The target is a nucleotidyltransferase domain-containing protein from Phascolarctobacterium.

Target sequence: MRTNLQENQEIEKLKECIVKALNPTKIYLFGSFAEGKQKEDSDFDFYVVMQDNTDERMVSLTTKAYKAIMGIGNRAVDIIVNKEHRFNSRKNLNLTVENEVARKGVLVYGK

Starting nanobody, numbered sequentially along the chain: QVQLQESGGGLVQPGGSLRLSCAASGTTYILPRMGWYRQAPGKERELVASIILFGSVKYAESVEGRFTISRDNVKNTLYLQMNSLKPEDTAMYYCRDRPYRSWGQGTQVTVSS

Modelled complex:
Amino acid sequence: MRTNLQENQEIEKLKECIVKALNPTKIYLFGSFAEGKQKEDSDFDFYVVMQDNTDERMVSLTTKAYKAIMGIGNRAVDIIVNKEHRFNSRKNLNLTVENEVARKGVLVYGK
Amino acid sequence: QVQLQESGGGLVQPGGSLRLSCAASGTTYILPRMGWYRQAPGKERELVASIILFGSVKYAESVEGRFTISRDNVKNTLYLQMNSLKPEDTAMYYCRDRPYRSWGQGTQVTVSS
């Protein structure tokens, strides 16, 4: 991941807001920023992993995440939220976002 | 997985109108960022319009004022109303779900006298 100081500060702030709102187990950054191929108009792409015993519905979690990052920076942000079982079951399948995250993503929160 | 199916394309004269639809299935949640893209023969695929959860819309400069993107969250359907169509709007039009990078199959729009 090759990012400048301003990009790093934006990523960190977005990550912290998502953590506070959702209390996830992991967050990955993926896409052009994770690969060091970002351009002036590139989106931030985050994949958020929740523990499997999470009771909240996916629509509620996704809505919370987008609300939590409103007004932070000018760059468009994509957020995917899934449980750990779904991430793990799809990360080794060809042509999935989970495979891209597992192969090229950068873990920015959790272990 | 999200499945996207476009419809509403066709042949229309310059100045005419079309309404494109994109039905999304295979998901139980609202898709937070969607958009319409188009690709004319020999050209790169380009963004036409996008919409995000909580209302922000963007348009390509070439279609602003003529095209309107909207969505129906109950039907899980994305729309593109195209007015004042020009020959240069001729292209295959695609619906996209941005976070999962899903594409529909496309629907052809042809503007010709």

All structures and effects on binding described here are computational predictions, and none has been measured.

## Candidate 1: R98T + P99V

The R98T + P99V variant is examined for binding, and the predicted result is a loss relative to the starting parent sequence. In the parent's CDR3, Arg98 forms a salt bridge with target Asp43, and Pro99 rests on target Asp78 and Ile80. The variant has no reliable pose, so the lost charge and the altered backbone cannot be weighed separately.

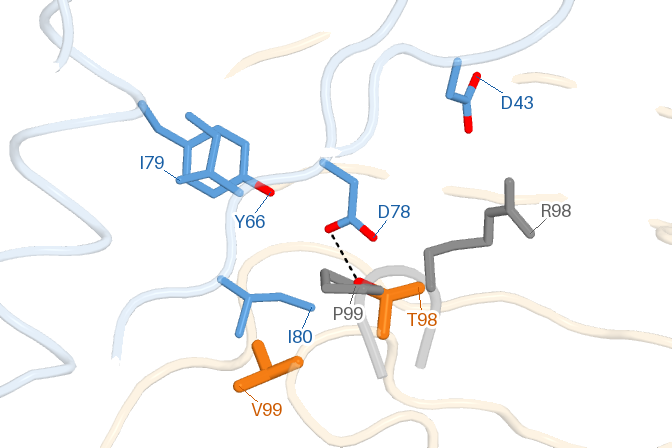
R98T + P99V near target Asp43, Asp78 and Ile80, with old side chains gray, new ones orange and target residues blue. Only one of the repeated predictions is pictured each time, with dashes for its possible hydrogen bonds; the discussion ignores those that don't recur across predictions.

## Candidate 2: I30V + L53Y

The I30V + L53Y variant is predicted to bind better. In CDR1, Val30 keeps the contact that isoleucine makes with target Val59. In CDR2, Leu53 only grazes target Thr63, whereas Tyr53 packs against target Tyr66. This aromatic contact may explain the gain, although neither mutation is tested alone. Both enter the parent sequence.

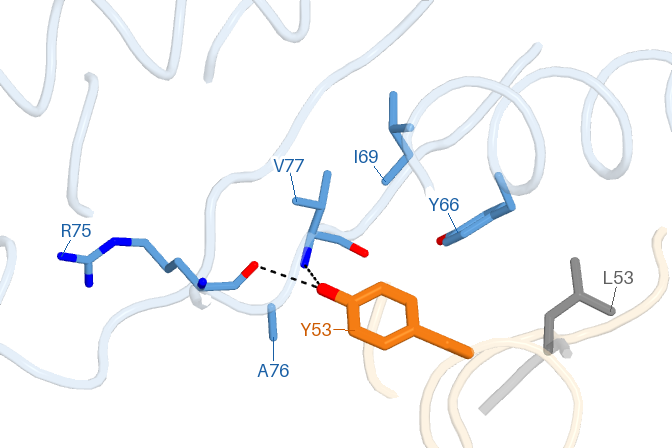
L53Y near target Tyr66, Ile69 and Ala76, with the old binder laid onto the new pose.

## Candidate 3: P32E + P99L

Following P32E + P99L, the modelled complex is far less stable. The parent's Pro32 lies against target Tyr66, and its Pro99 against Asp78 and Ile80. The variant cannot be placed with confidence; a charged glutamate may be a poor match for the aromatic ring.

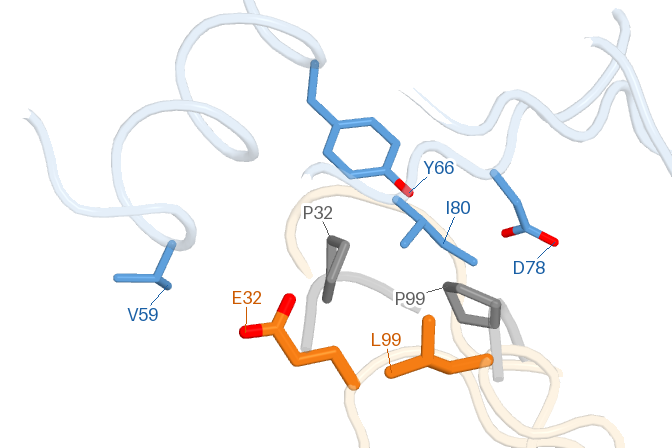
P32E + P99L beside target Val59, Tyr66, Asp78 and Ile80.

## Candidate 4: T28W + Y100V

If the binder undergoes T28W + Y100V, its complex is expected to form less readily. Binder Thr28 hardly reaches target Val59, but Tyr100 covers target Ile80 and Val97. No dependable pose emerges, perhaps because valine is too short for that hydrophobic patch.

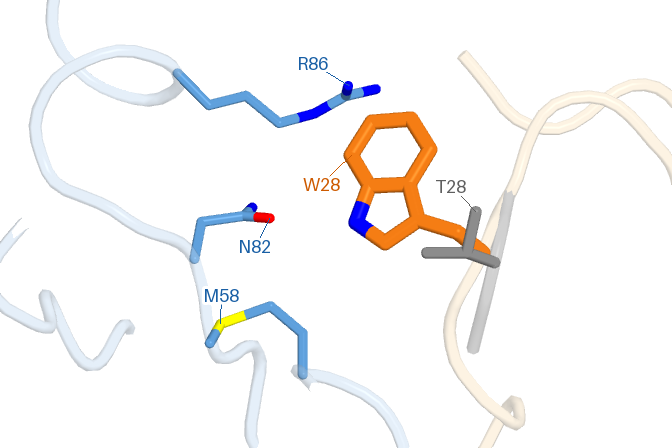
T28W overlaid on the parent's pose, near target Met58, Asn82 and Arg86.

## Candidate 5: T28D + P99H

Predicted affinity after T28D + P99H is reduced. The mutations replace the binder's marginal Thr28 and the proline that sits on target Asp78 and Ile80. Because the variant's placement is uncertain, contacts do not explain the loss.

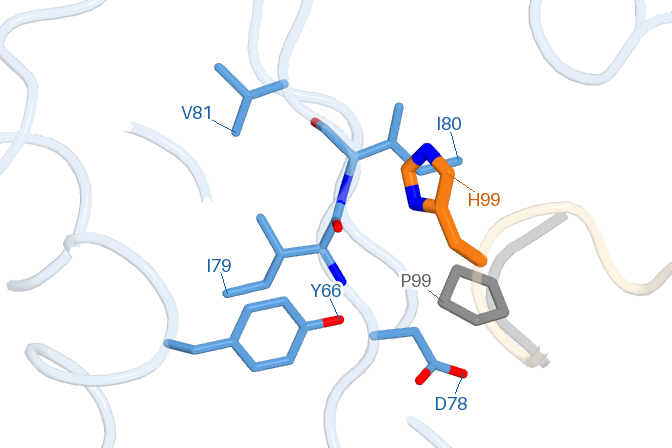
P99H overlaid on the parent's pose, near target Tyr66, Asp78 and Ile80.

## Candidate 6: R33Y + R98F

When R33Y + R98F is assessed for binding, the computed result is a large loss. Binder Arg33, in CDR1, forms salt bridges with target Asp43 and Asp78, and Arg98 also pairs with Asp43. The variant has no settled pose, plausibly because neutral rings leave this acidic patch uncompensated.

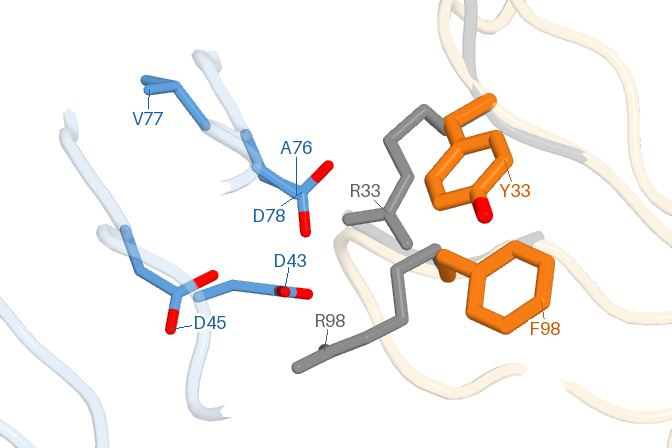
R33Y + R98F overlaid on the parent's pose, near target Asp43, Asp45 and Asp78.

## Candidate 7: Y53R + Y100K

The Y53R + Y100K variant is predicted to bind far worse. Binder Tyr53 packs against target Tyr66, and Tyr100 against Ile80 and Val97. Flexible, charged side chains probably replace these broad rings poorly, though no trustworthy pose shows how.

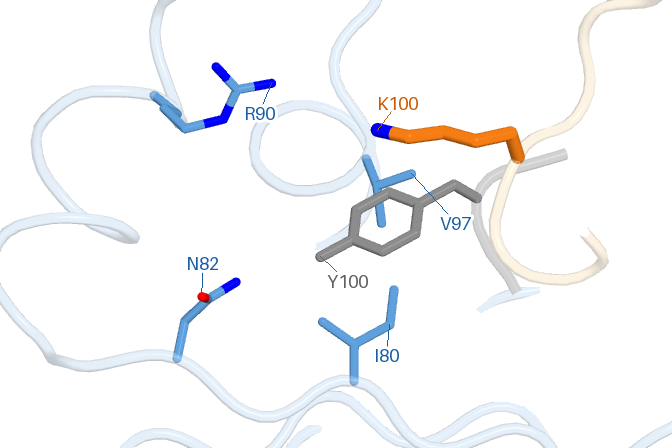
Y100K overlaid on the parent's pose, near target Ile80, Asn82, Arg90 and Val97.

## Candidate 8: P99D + Y100M

With P99D + Y100M, the complex is computed to be much less stable. The parent's Pro99 and Tyr100 share target Ile80. The variant's pose is unresolved, but aspartate could repel neighboring target Asp78, and methionine lacks the ring that covers Val97.

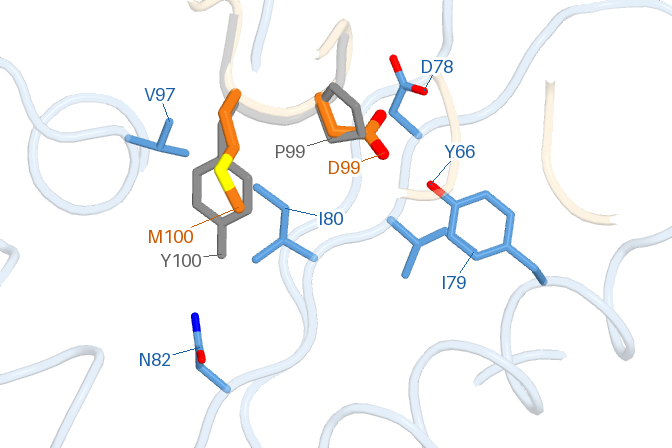
P99D + Y100M overlaid on the parent's pose, near target Asp78, Ile80 and Val97.

## Candidate 9: R33E + P99K

A binder carrying R33E + P99K is expected to form its complex far less readily, and no convincing pose is found. Reversing the charge of binder Arg33 probably turns attraction to target Asp43 and Asp78 into repulsion. Lysine in place of the proline beside Asp78 does not rescue the design.

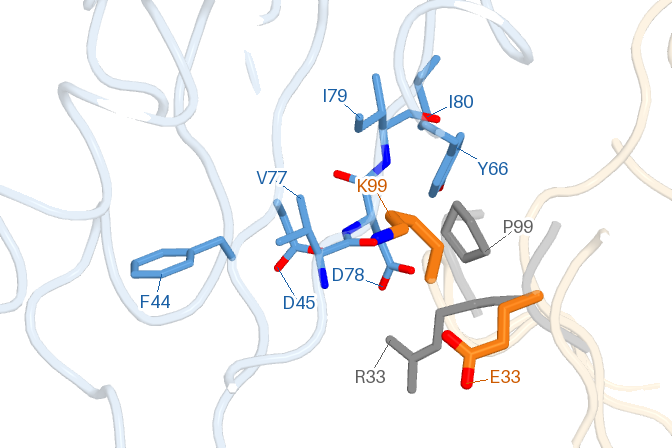
R33E + P99K overlaid on the parent's pose, near target Asp45, Asp78 and Ile80.

## Candidate 10: T28D + P32V

Computed affinity after T28D + P32V is improved. Binder Val32 packs against target Tyr66 as proline does, while Asp28 lightly brushes target Arg57 and Met58 as well as Val59. These small differences do not clearly explain the gain, although aspartate may suit the nearby arginine. Both mutations are carried forward.

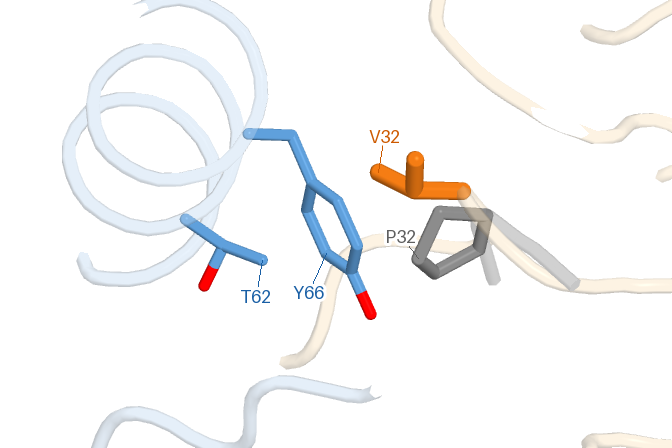
P32V beside target Thr62 and Tyr66.

## Candidate 11: R33I + F54L

For R33I + F54L, the binding prediction is a large loss against the updated parent sequence. There, binder Arg33 pairs with target Asp43 and Asp78 and lies against Tyr66, while Phe54 in CDR2 rests on helical Thr63 and Lys67. The variant lacks a credible pose, and the missing positive charge is again a likely contributor.

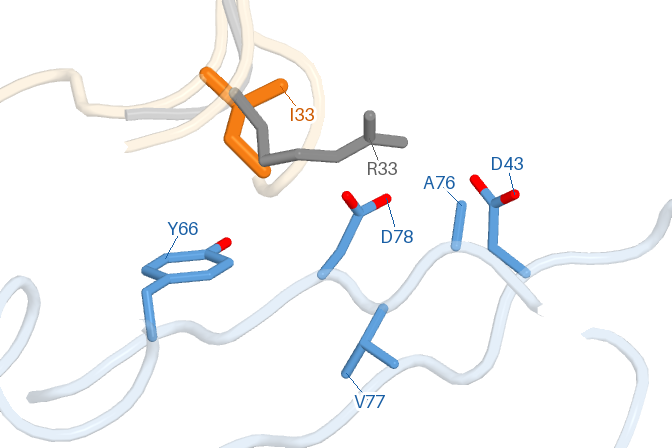
R33I near target Asp43, Tyr66 and Asp78.

## Candidate 12: Y100I + R101H

The Y100I + R101H variant is expected to bind much worse. Binder Tyr100 hydrogen-bonds to target Asn82 while covering Ile80 and Val97, and Arg101 forms salt bridges with target Asp45 and Glu100. The new pose is uncertain, but isoleucine has no hydroxyl and histidine is mostly neutral, so both polar interactions may suffer.

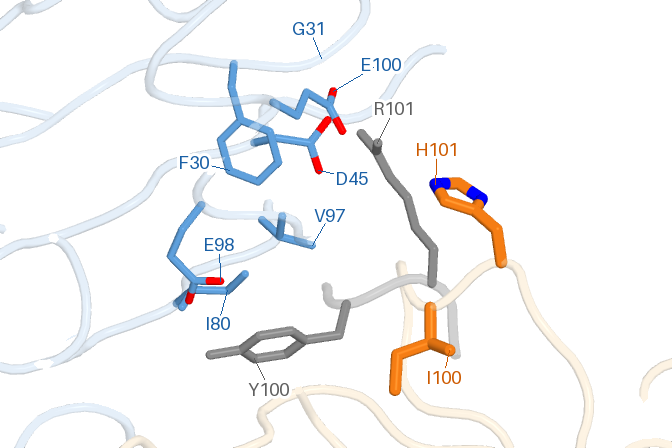
Y100I + R101H overlaid on the parent's pose, near target Asp45, Ile80, Val97 and Glu100.

## Candidate 13: R98H + P99H

Following R98H + P99H, the predicted complex is far more stable. Binder His98 gives up the salt bridge to target Asp43 and makes no lasting contact. His99 keeps proline's packing on target Asp78 and Ile80, extends it to Phe30 and Val97, and hydrogen-bonds to Asp78. A polar ring seems well suited to this mixed acidic and hydrophobic site.

The pose also shifts. Binder Asp28 gains a backbone hydrogen bond to target Arg86, Tyr29 packs against that arginine, and Val30 reaches target Met58. Binder Val32 and Arg33 stop packing on Tyr66, and Tyr100 leaves Ile80. Since P99H also appears in the unfavorable candidate 5, its value apparently depends on context, perhaps on His98 or Val32. Both histidines join the parent sequence.

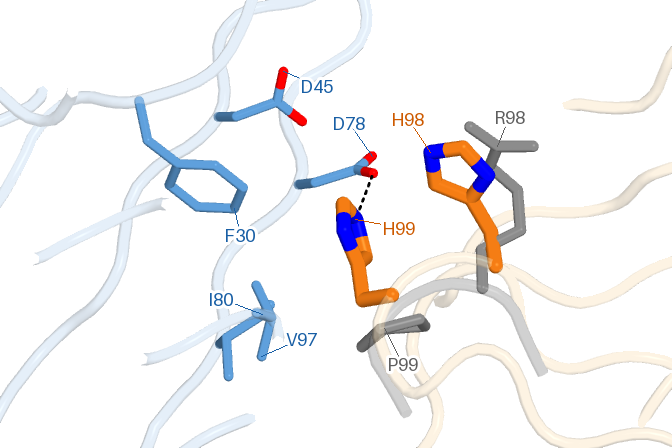
R98H + P99H near target Phe30, Asp78, Ile80 and Val97, with the old binder laid onto the new pose.

## Candidate 14: Y29W + F54G

After Y29W + F54G, the complex is predicted to form much less readily. Binder Trp29 still lies on target Arg86, but Gly54 scarcely meets Tyr66, whereas phenylalanine covers Tyr66, Lys67 and Met70. Binder Asp28 loses its bond to Arg86, and Tyr53 loses its bond to the Val59 backbone and its packing on Thr63. A new salt bridge from binder Lys58 to target Asp43 apparently cannot offset this looser fit.

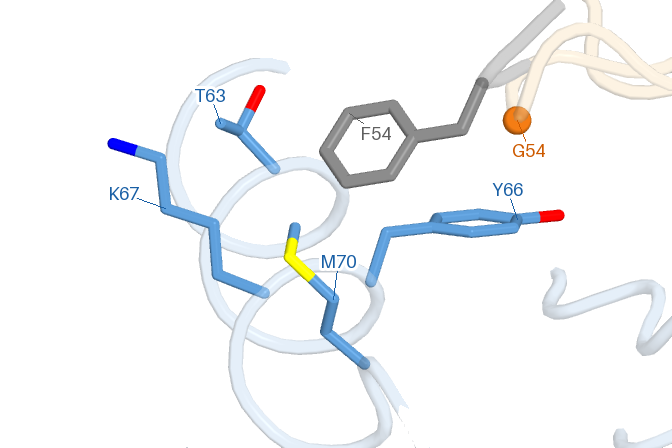
F54G near target Tyr66, Lys67 and Met70.

## Candidate 15: R33T + Y53L

Predicted affinity after R33T + Y53L is greatly reduced, and the pose becomes unreliable. Threonine cannot reproduce the salt bridges from binder Arg33 to target Asp43 and Asp78. The parent's Tyr53 now packs on target Thr62, Thr63 and Tyr66 and hydrogen-bonds to Thr63 and the Val59 backbone, a polar role that a leucine side chain cannot fill.

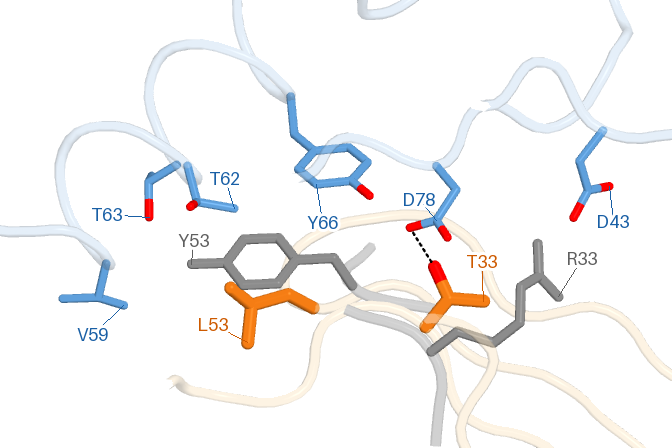
R33T + Y53L near target Asp43, Thr63, Tyr66 and Asp78.

## Candidate 16: V32P + Y53L

Binding of the V32P + Y53L variant is evaluated, and the computed result is a large loss. Both mutations restore starting residues, and the binder can no longer be positioned reliably. Val32 only skims the target around Tyr66 and Asp78, so losing the closely engaged Tyr53 is the likelier cause, though proline may also constrain CDR1.

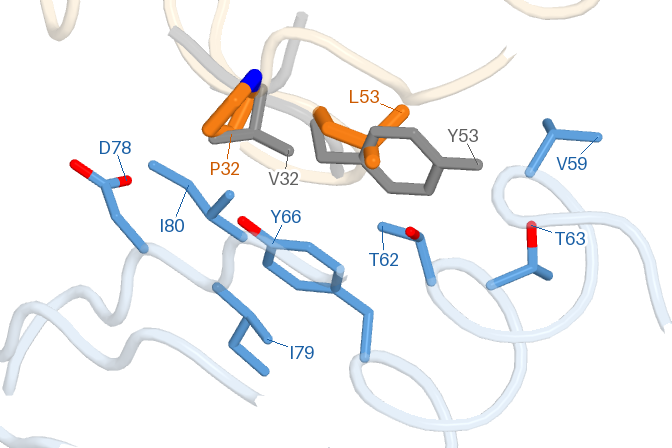
V32P + Y53L near target Thr62, Thr63, Tyr66 and Asp78.

## Candidate 17: Y29R + F54Y

The Y29R + F54Y variant is modelled as binding far worse. Binder Arg29 still packs on target Arg86, but its charge near Arg86 and Arg90 is probably repulsive. Tyr54 keeps target Tyr66 while losing Lys67 and Met70. The Asp28 bond to Arg86 and the Tyr53 packing on Thr63 also disappear. New contacts from binder Arg33, Ile52 and Tyr100 to target Asp45, Asp78 and Glu98, respectively, do not appear to compensate.

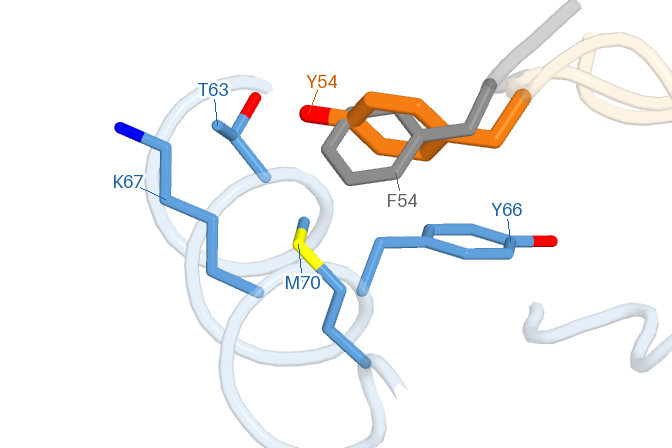
F54Y near target Tyr66, Lys67 and Met70.

## Candidate 18: D28N + Y53D

With D28N + Y53D, the predicted complex is much less stable. The parent's Asp28 packs on target Met58, hydrogen-bonds to its backbone and also bonds to Arg86. The variant has no well-defined pose. Asparagine could in principle preserve those bonds, whereas aspartate seems too short to replace Tyr53 along the target helix.

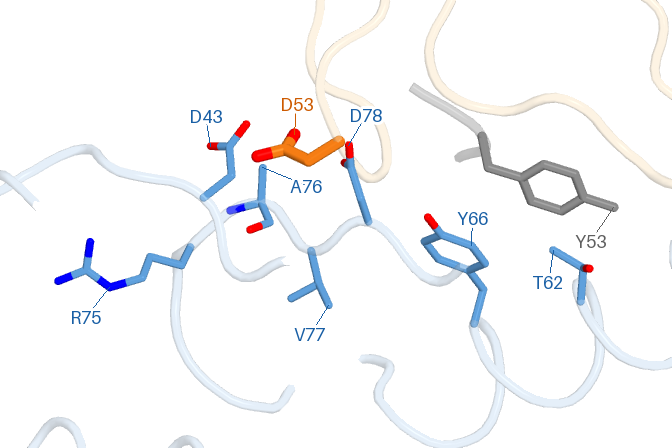
Y53D overlaid on the parent's pose, near target Thr62, Tyr66 and Asp78.

## The resulting design and the target's preferences

The best design is candidate 13, which carries T28D + I30V + P32V + L53Y + R98H + P99H. It has a confidently modelled interface and is predicted to bind far better than the starting nanobody.

Final sequence: QVQLQESGGGLVQPGGSLRLSCAASGTDYVLVRMGWYRQAPGKERELVASIIYFGSVKYAESVEGRFTISRDNVKNTLYLQMNSLKPEDTAMYYCRDHHYRSWGQGTQVTVSS

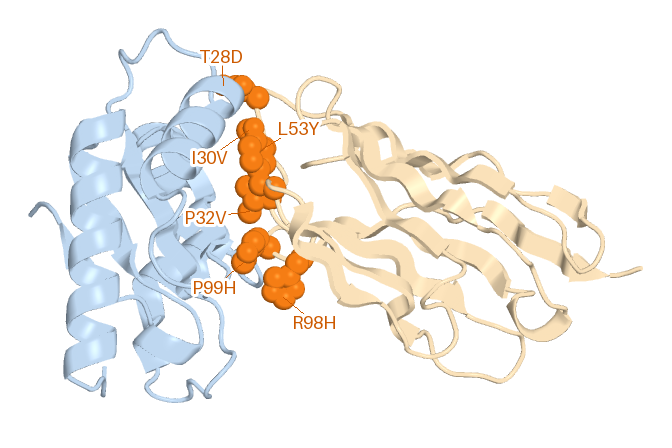
The whole final complex, with the target pale blue, the binder pale orange and side chains that differ from the start as orange spheres.

Because mutations are tested in pairs, preferences at single positions remain inferences. The predictions favor a positive arginine at binder position 33, facing target Asp43 and Asp78, and histidine at 99, alongside His98, to combine a hydrogen bond to Asp78 with packing on Phe30, Ile80 and Val97. Binder position 100 suits tyrosine, which bonds to target Asn82 and rests on Arg90 and Val97.

Along the target surface from Met58 to Met70, the predictions favor aspartate at binder position 28, a compact hydrophobic residue at 30, a hydrogen-bonding tyrosine at 53 and phenylalanine at 54. Binder Tyr29 lies against target Arg86, while Val32 and His98 make little direct contact. The changes to avoid are neutralizing or reversing binder Arg33, removing the rings at 53, 54 or 100, placing a charged side chain at 99, and bringing positive charge close to target Arg86 and Arg90.